The target is an HTH luxR-type domain-containing protein from Bacteroidota: MKNNTIRVIDVLSRREVEIIKLITQEYSNEEIAAHLAISRRTVETHRKNIFKKTKVKSIVGLVLLAIKSKLVS

The starting design is an 86-residue minibinder: SKKEQMKELIVEVLVEYAGFAPGDPEAEALAQQVADDLELFERLLRIGEKGIKEVEAKPEQFTEDPHFWARVWARLLRNGRRVLAQ

Computed backbone of the complex, before any changes:
């Protein structure tokens, strides 16, 4: 029977998913900001919201969750 | 075995960092995936080290306790290197 629980990946915005993918490619906040043409402060705000939505407590937890969700490899 | 030791270490990280309950089958499956991929394990260690440095530089932008994470990351790095050296 398929699980009906909402997956963490389903609550993330498109921009948040983009940021997670860049984090897993070892981009710094400055590199993410440059890649997406947004401010470093905006990147930090997105990362904070990602932590709130995913309930992970660190960047490595976030990457492991992203790998589990097949968002990245 | 080396893979079993890596798996146990990753499960501890998932319970401490990613909010998994102890014994969660999803945490076990993810830990097995990481244990089967040495390059992924090493990349996670590098990402963790960068994350600690970012928190230390601007702690006001994070809700994480940087001293707690520094202790956990030091344990992860030390134990991961010991496992890899076997």
């Amino acid at each position: 029977m398929k699980n009906n629980t909402i997956r963490v990946i389903d609550v993330l915005s498109r921009r948040e998913v983009e940021i997670i993918k860049l984090i897993t490619q070892e981009y710094s906040n400055e590199e993410i900001a440059a890649h997406l043409a947004i401010s470093r402060r905006t990147v930090e705000t997105h990362r904070k919201n990602i932590f709130k939505k995913t309930k992970v407590k660190s960047i490595v937890g976030l990457v492991l969750l992203a790998i589990k969700s097949k968002l990245v490899s | 075995s080396k893979k079993e030791q890596m798996k146990e270490l990753i499960v501890e990280v998932l319970v401490e960092y990613a909010g998994f309950a102890p014994g969660d089958p999803e945490a076990e499956a993810l830990a097995q995936q990481v244990a089967d991929d040495l390059e992924l394990f090493e990349r996670l260690l590098r990402i963790g080290e960068k994350g600690i440095k970012e928190v230390e530089a601007k702690p006001e932008q994070f809700t994480e306790d940087p001293h707690f994470w520094a202790r956990v990351w030091a344990r992860l790095l030390r134990n991961g290197r010991r496992v890899l050296a076997q």

The site centers on a hydrophobic stretch of target helix bearing Ile59, Val60, Val63, Leu64 and Ile67. Target Lys57 and Ser58 lie in the loop leading into it, while target Glu26, Arg40, Glu44 and Arg47 offer charged partners.

Nothing here is measured at the bench: structures and binding outcomes alike are computed. Each trial mutates the binder and is compared with the parent, the best design so far.

## Trial 1: Gln33Trp

Q: Binder Gln33, in helix 2, only grazes target Ile67. True or false: Gln33Trp strengthens binding.

A: False; predicted binding gets weaker, and the parent stays. The variant cannot be placed reliably on the target, so contacts offer no explanation.

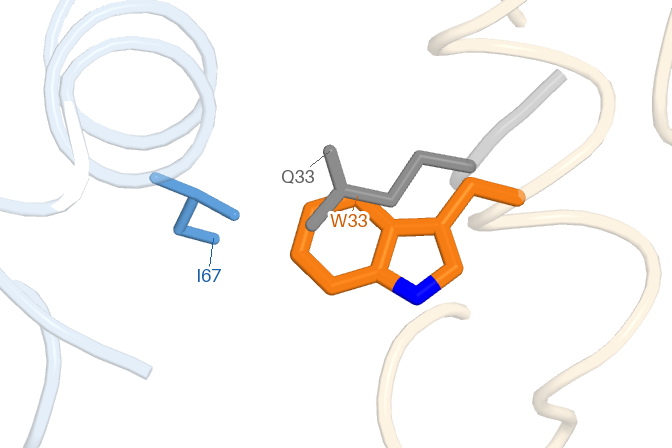
Gln33Trp near target Ile67, with the old side chain gray, the new one orange and the target blue. The close-ups each come from a single predicted structure, whose polar contacts are dashed; the discussion ignores those that don't recur across predictions.

## Trial 2: Arg43Asp/Glu64Asp

Q: Binder Arg43, in helix 3, rests against target Glu26, and binder loop residue Glu64 against target Lys57. What happens to binding with Arg43Asp/Glu64Asp?

A: It probably deteriorates, so neither mutation is kept. The new pose is uncertain. An aspartate near target Glu26 could repel it, but the two mutations cannot be separated.

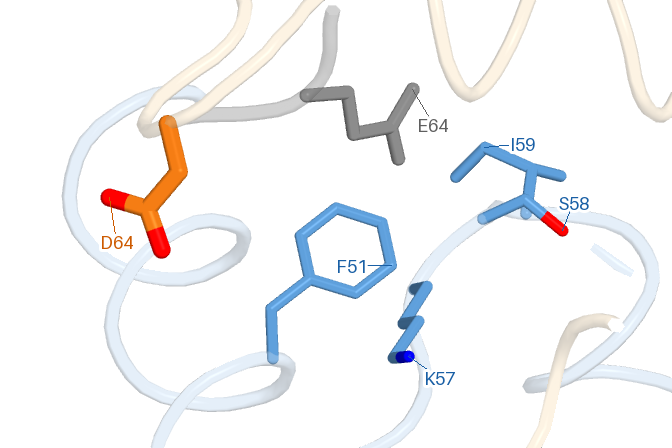
Glu64Asp laid onto the parent's pose, with target Phe51, Lys57, Ser58 and Ile59.

## Trial 3: Leu30Asn/Glu54Gln

Q: Binder Leu30, in helix 2, touches target Leu64 and Lys68. Binder Glu54, in helix 3, forms a salt bridge with target Arg47. Does Leu30Asn/Glu54Gln bind better or worse than the parent?

A: Worse, by prediction, and it is dropped. No dependable pose emerges, though losing either a hydrophobic side chain or a paired charge could be costly.

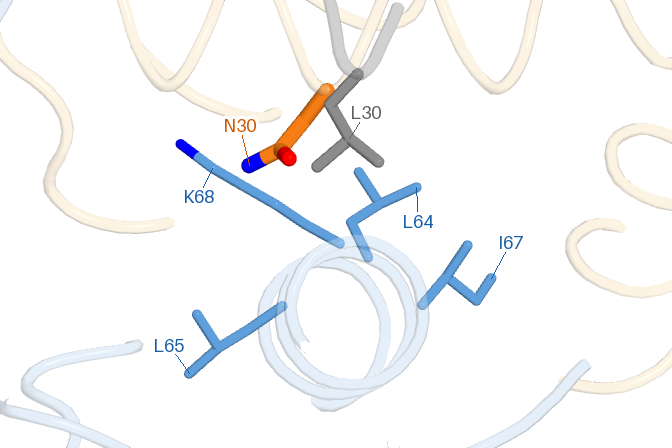
Leu30Asn with target Leu64, Leu65, Ile67 and Lys68.

## Trial 4: Ala18Asn/Ile47Tyr

Q: Binder Ala18, in helix 1, brushes target Val56 and Gly61. Binder Ile47, in helix 3, nestles among target Thr24, Glu26, Ile59 and Val63. What happens to binding in the Ala18Asn/Ile47Tyr variant?

A: It is expected to go down, so the parent stands. Either larger side chain might crowd the interface, but the geometry is unresolved.

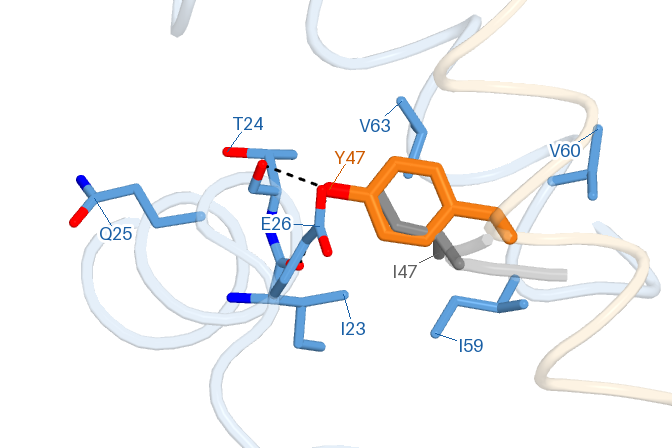
Ile47Tyr with target Thr24, Glu26, Ile59 and Val63.

## Trial 5: Tyr17Gln

Q: Binder Tyr17, in helix 1, touches target Ser58 and shares a backbone-to-backbone hydrogen bond with target Lys57. True or false: Tyr17Gln strengthens binding.

A: True, predicted binding improves greatly, and this becomes the parent. Gln17 keeps both contacts and also packs against target Lys57. Binder Val13, Phe20 and Phe62 gain contacts with target Leu64, Leu65 and Phe51, respectively. Removing the bulky ring may let the binder settle more closely.

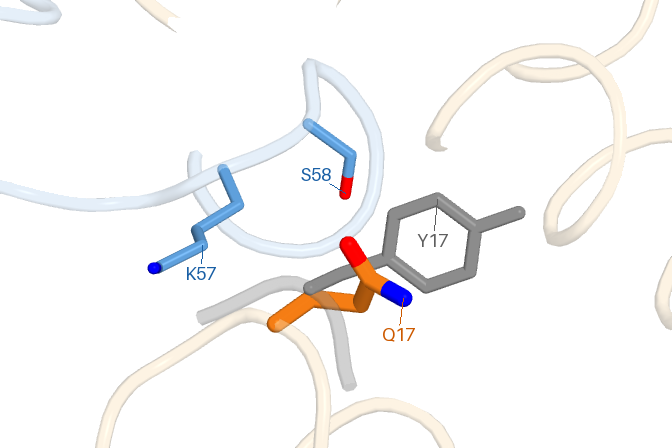
Tyr17Gln with target Lys57 and Ser58.

## Trial 6: Glu54Asp

Q: Binder Glu54 pairs with target Arg47. What happens to binding when the binder carries Glu54Asp?

A: Modelled binding stays about level, and the parent is retained. The salt bridge survives, suggesting that a shorter acid reaches well enough.

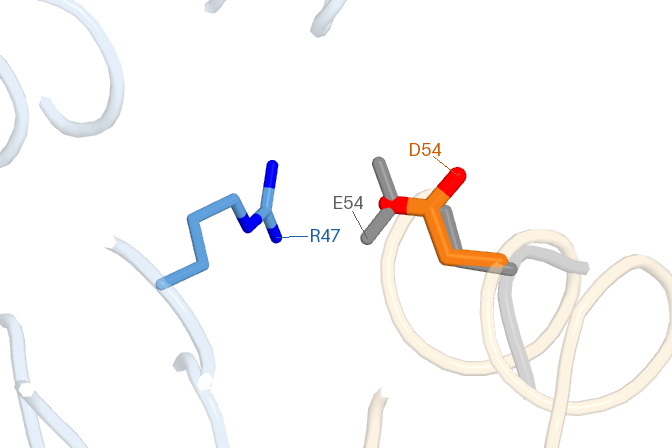
Glu54Asp with target Arg47.

## Trial 7: Gln17Ala/Gln61Gly/Trp69Gly

Q: Binder Gln17 touches target Lys57 and Ser58, binder loop residue Gln61 meets target Glu44, and binder Trp69, in helix 4, leans on target Lys57. Is Gln17Ala/Gln61Gly/Trp69Gly better or worse than the parent?

A: Worse, as computed, so it is set aside. Ala17 keeps only the backbone bond, and the glycines make little contact. Binder Glu64 also loses a salt bridge to target Lys57. Thinner packing may matter, but no single mutation can be blamed.

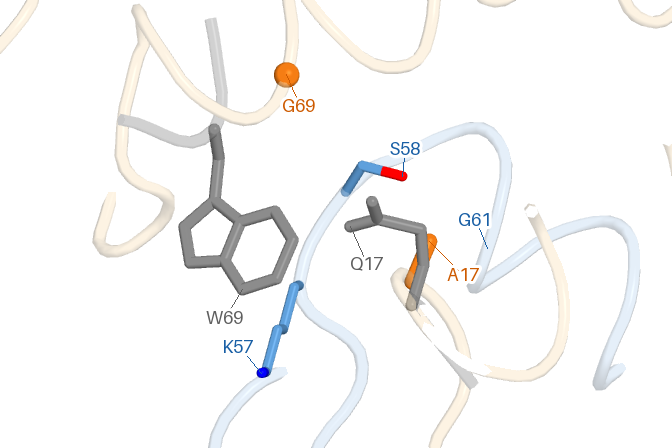
Gln17Ala and Trp69Gly with target Lys57, Ser58 and Gly61.

## Trial 8: Val13Leu

Q: Binder Val13, in helix 1, sits against target Leu64. What happens to binding in the Val13Leu variant?

A: It is predicted to fall, so valine stays. Leucine reaches target Val60 as well, but binder Gln17, Phe20 and Glu26 lose contact with target Ser58, Leu65 and Lys68, respectively. The extra bulk may prop the surfaces apart.

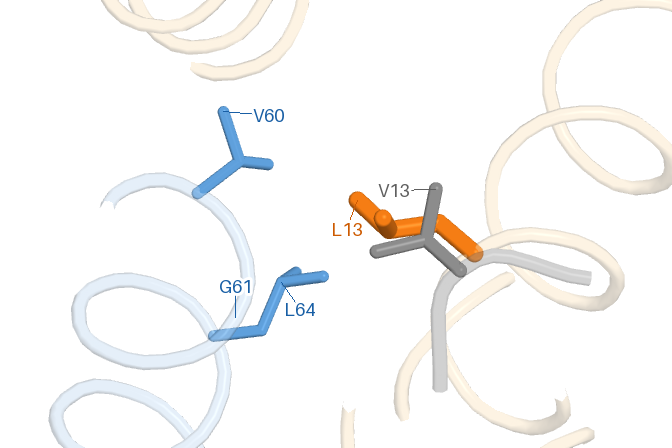
Val13Leu with target Val60, Gly61 and Leu64.

## Trial 9: Phe20Ala/Ile47Trp

Q: Binder Phe20, in a loop, lies against target Leu65 and Lys68. Binder Ile47 contacts target Thr24, Glu26, Ile59 and Val63. True or false: Phe20Ala/Ile47Trp strengthens binding.

A: False; computed binding gets much weaker, and the pair is discarded. Ala20 has no stable contact, Trp47 misses target Ile59, and binder Arg43 stops packing against target Glu26. A gap at one position and crowding at the other could both contribute.

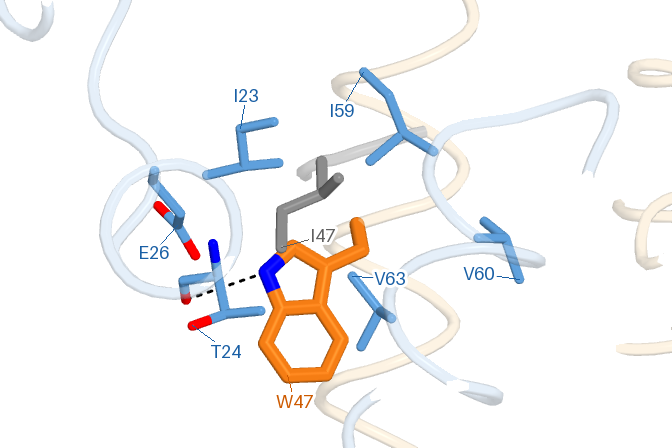
Ile47Trp with target Thr24, Glu26, Ile59 and Val63.

## Trial 10: Gln17Gly/Phe20Met

Q: Binder Gln17 packs against target Lys57 and Ser58, and binder Phe20 against target Leu65 and Lys68. What happens to binding with Gln17Gly/Phe20Met?

A: It is expected to deteriorate, leaving the parent in place. Gly17 retains just the backbone bond, and Met20 touches only target Lys68. Lost packing is a plausible cause, though neither mutation is isolated.

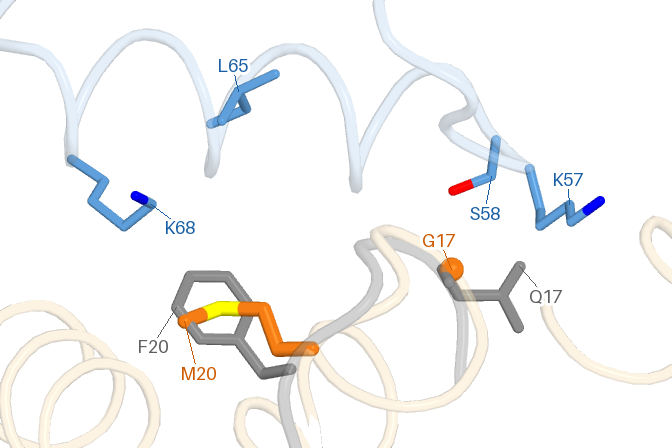
Gln17Gly and Phe20Met with target Lys57, Ser58, Leu65 and Lys68.

## Trial 11: Phe20Met/Trp69Tyr

Q: Binder Phe20 touches target Leu65 and Lys68, while binder Trp69 touches target Lys57. Does Phe20Met/Trp69Tyr leave binding better or worse?

A: Neither; predicted binding looks about equal, and the parent remains. Tyr69 preserves the contact with target Lys57, and Met20 again reaches only target Lys68. Methionine seems tolerated, which points to Gln17Gly as the likelier cost in trial 10.

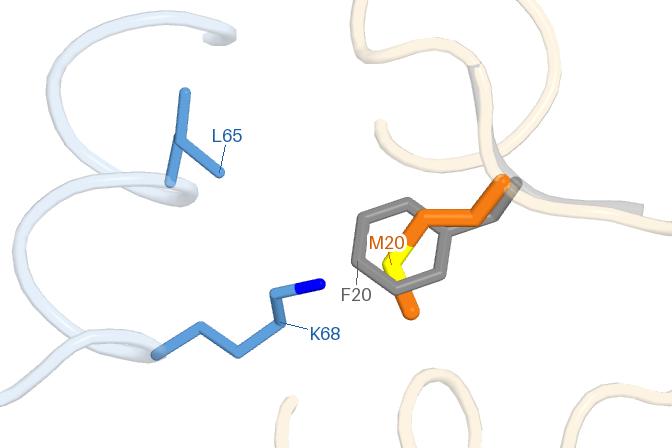
Phe20Met with target Leu65 and Lys68.

## Trial 12: Gln17Gly/Lys58His/Trp73Asp

Q: Binder Gln17 contacts target Lys57 and Ser58. Binder Lys58, in a loop, pairs with target Glu44 but lies near the like charge of target Arg40. Binder Trp73, in helix 4, rests on target Val60. What happens to binding in the Gln17Gly/Lys58His/Trp73Asp variant?

A: It is predicted to go up, and all three mutations enter the parent. Asp73 hydrogen bonds to target Ser58 and the backbone of target Ile59 and Val60. His58 hydrogen bonds to target Arg40, and Gly17 keeps its backbone bond, though binder Glu54 loses its bridge to target Arg47.

Aspartate suits the exposed backbone NH groups at the start of a helix, and histidine may relieve the repulsion. Together these could outweigh any cost of glycine, but the individual shares are unknown.

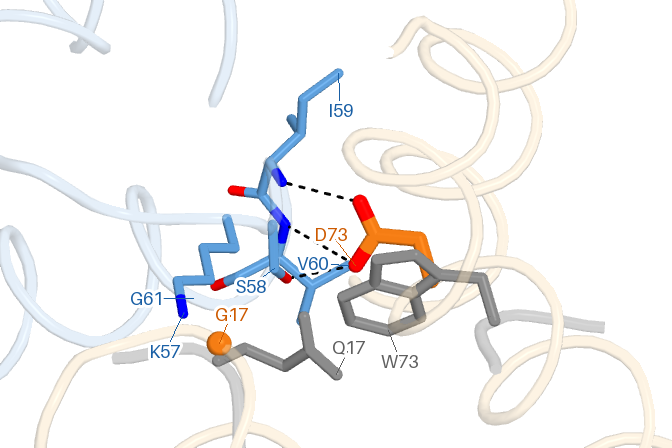
Trp73Asp and Gln17Gly with target Lys57, Ser58, Ile59, Val60 and Gly61.

## Trial 13: Phe20Tyr/Thr63Ser

Q: Binder Phe20 meets target Leu65 and Lys68, while binder loop residue Thr63 has no lasting contact. True or false: Phe20Tyr/Thr63Ser strengthens binding.

A: False; modelled binding is essentially unchanged, so neither is adopted. Tyr20 retains only target Leu65, and Ser63 remains unengaged. Both changes are conservative, which may explain the tolerance.

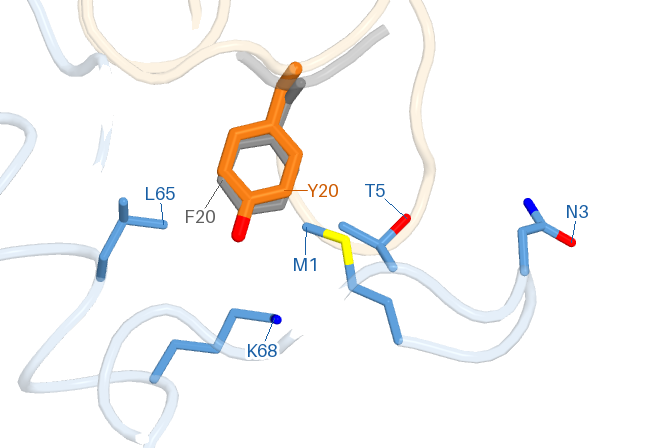
Phe20Tyr with target Met1, Asn3, Thr5, Leu65 and Lys68.

## Trial 14: Arg46Tyr/Val72Gln

Q: Binder Arg46, in helix 3, forms a salt bridge with target Glu26. Binder Val72, in helix 4, touches target Ser58. What happens to binding when the binder carries Arg46Tyr/Val72Gln?

A: Predicted binding deteriorates sharply, and the parent stays. Tyr46 touches target Glu26 without pairing its charge, and Gln72 only skims target Lys57 and Ser58. Either loss could matter, and a new bridge from binder Lys50 to target Glu31 apparently cannot compensate.

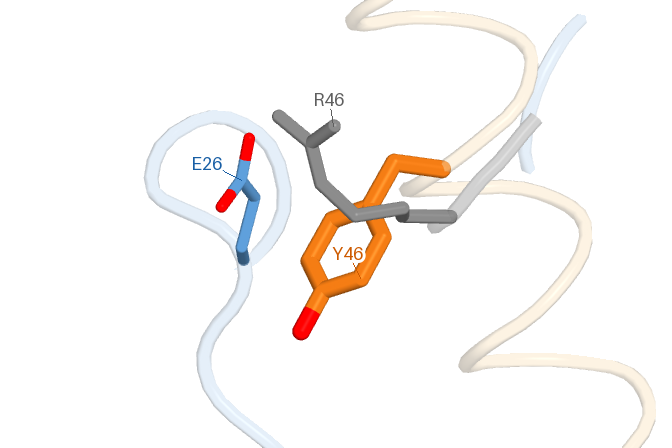
Arg46Tyr with target Glu26.

## Trial 15: Phe20His/Asp73Gln

Q: Binder Phe20 contacts target Leu65 and Lys68, and binder Asp73 hydrogen bonds to target Ser58, Ile59 and Val60. Is Phe20His/Asp73Gln better or worse than the parent?

A: Worse, by prediction, so it is dropped. Of those hydrogen bonds, Gln73 keeps only the one to target Ile59, while His20 scarcely reaches target Lys68. A longer, neutral side chain probably fits the helix start less well, though His20 may share the blame.

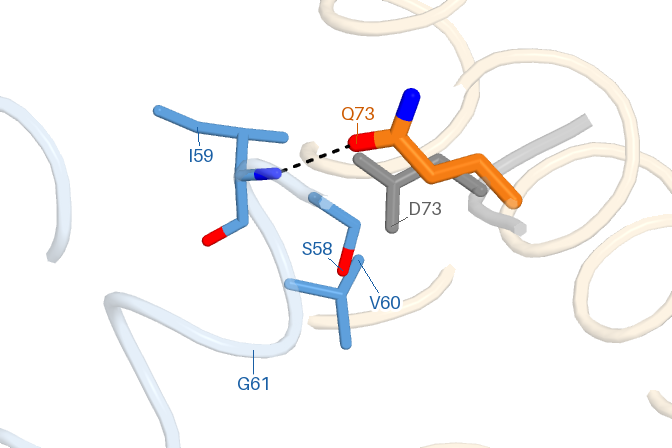
Asp73Gln with target Ser58, Ile59, Val60 and Gly61.

## Trial 16: Gln61Gly/Trp69Gly

Q: Binder Gln61 now hydrogen bonds to target Glu44, and binder Trp69 lies against target Phe51, Val56 and Lys57. What happens to binding in the Gln61Gly/Trp69Gly variant?

A: Computed binding goes up, making this the parent. The glycines hardly touch the target, but binder Gly17 gains a backbone bond with target Ser58, and binder Lys50 and Glu54 reach target Ser28. Less bulk may let the binder reseat. The same pair was part of the losing variant in trial 7, so either Gln17Ala was responsible there or the benefit depends on the parent.

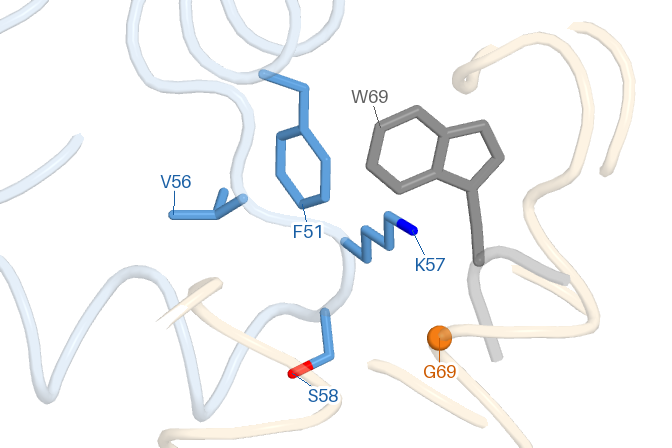
Trp69Gly with target Phe51, Val56, Lys57 and Ser58.

## Trial 17: Phe20Met/Arg43Lys

Q: Binder Phe20 touches target Lys68. Binder Arg43 rests on target Glu26 and hydrogen bonds to the backbone of target Thr24 and Ser73. True or false: Phe20Met/Arg43Lys strengthens binding.

A: False; predicted binding is about the same, and the parent is kept. Met20 holds target Lys68, while Lys43 keeps target Thr24 and Glu26 but loses Ser73. Similar chemistry seems to suffice.

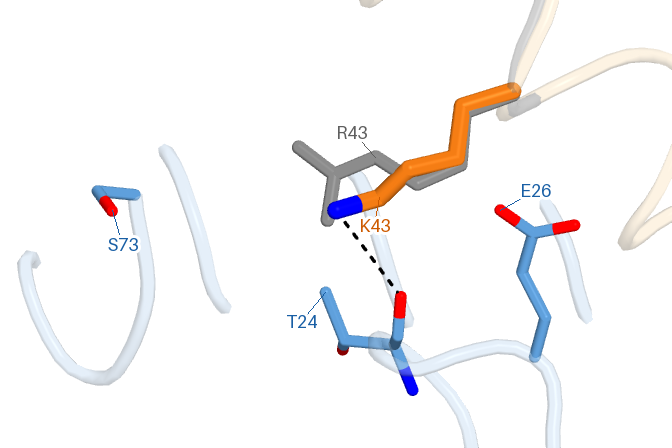
Arg43Lys with target Thr24, Glu26 and Ser73.

## What this target wants

The best design comes from trial 16 and is predicted to bind far better than the start, from which it differs by Tyr17Gly/Lys58His/Gln61Gly/Trp69Gly/Trp73Asp: SKKEQMKELIVEVLVEGAGFAPGDPEAEALAQQVADDLELFERLLRIGEKGIKEVEAHPEGFTEDPHFGARVDARLLRNGRRVLAQ

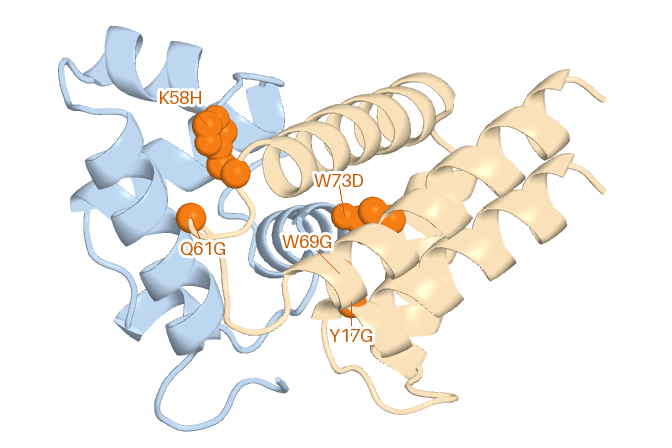
The final complex, with the target pale blue, the binder pale orange and side chains that differ from the start as orange spheres.

The predictions favor medium-sized hydrophobic side chains against target Val60, Val63, Leu64 and Ile67, supplied by binder Ile10, Val13, Leu14, Leu30, Leu40, Leu44, Ile47 and Leu76. Extra bulk looks risky: Val13Leu loses on its own, as do both combinations with an aromatic at binder position 47.

Around target Lys57 to Val60, they favor a close approach and hydrogen bonds to the backbone. At binder position 17, glutamine far outperforms tyrosine, while glycine is workable in combination. Binder Asp73 appears well suited to the helix start, although it is never changed alone. With it in place, glycines at binder positions 61 and 69 are jointly preferred.

At the edges, the predictions favor positive side chains at binder positions 43 and 46 facing target Glu26, an acid at 54 facing target Arg47, and possibly histidine at 58 beside target Arg40. Binder position 20 accepts phenylalanine, methionine or tyrosine, whereas variants with alanine or histidine there fare worse. These preferences rest mostly on combined mutations, but they argue against removing complementary charges or making hydrophobic contacts polar.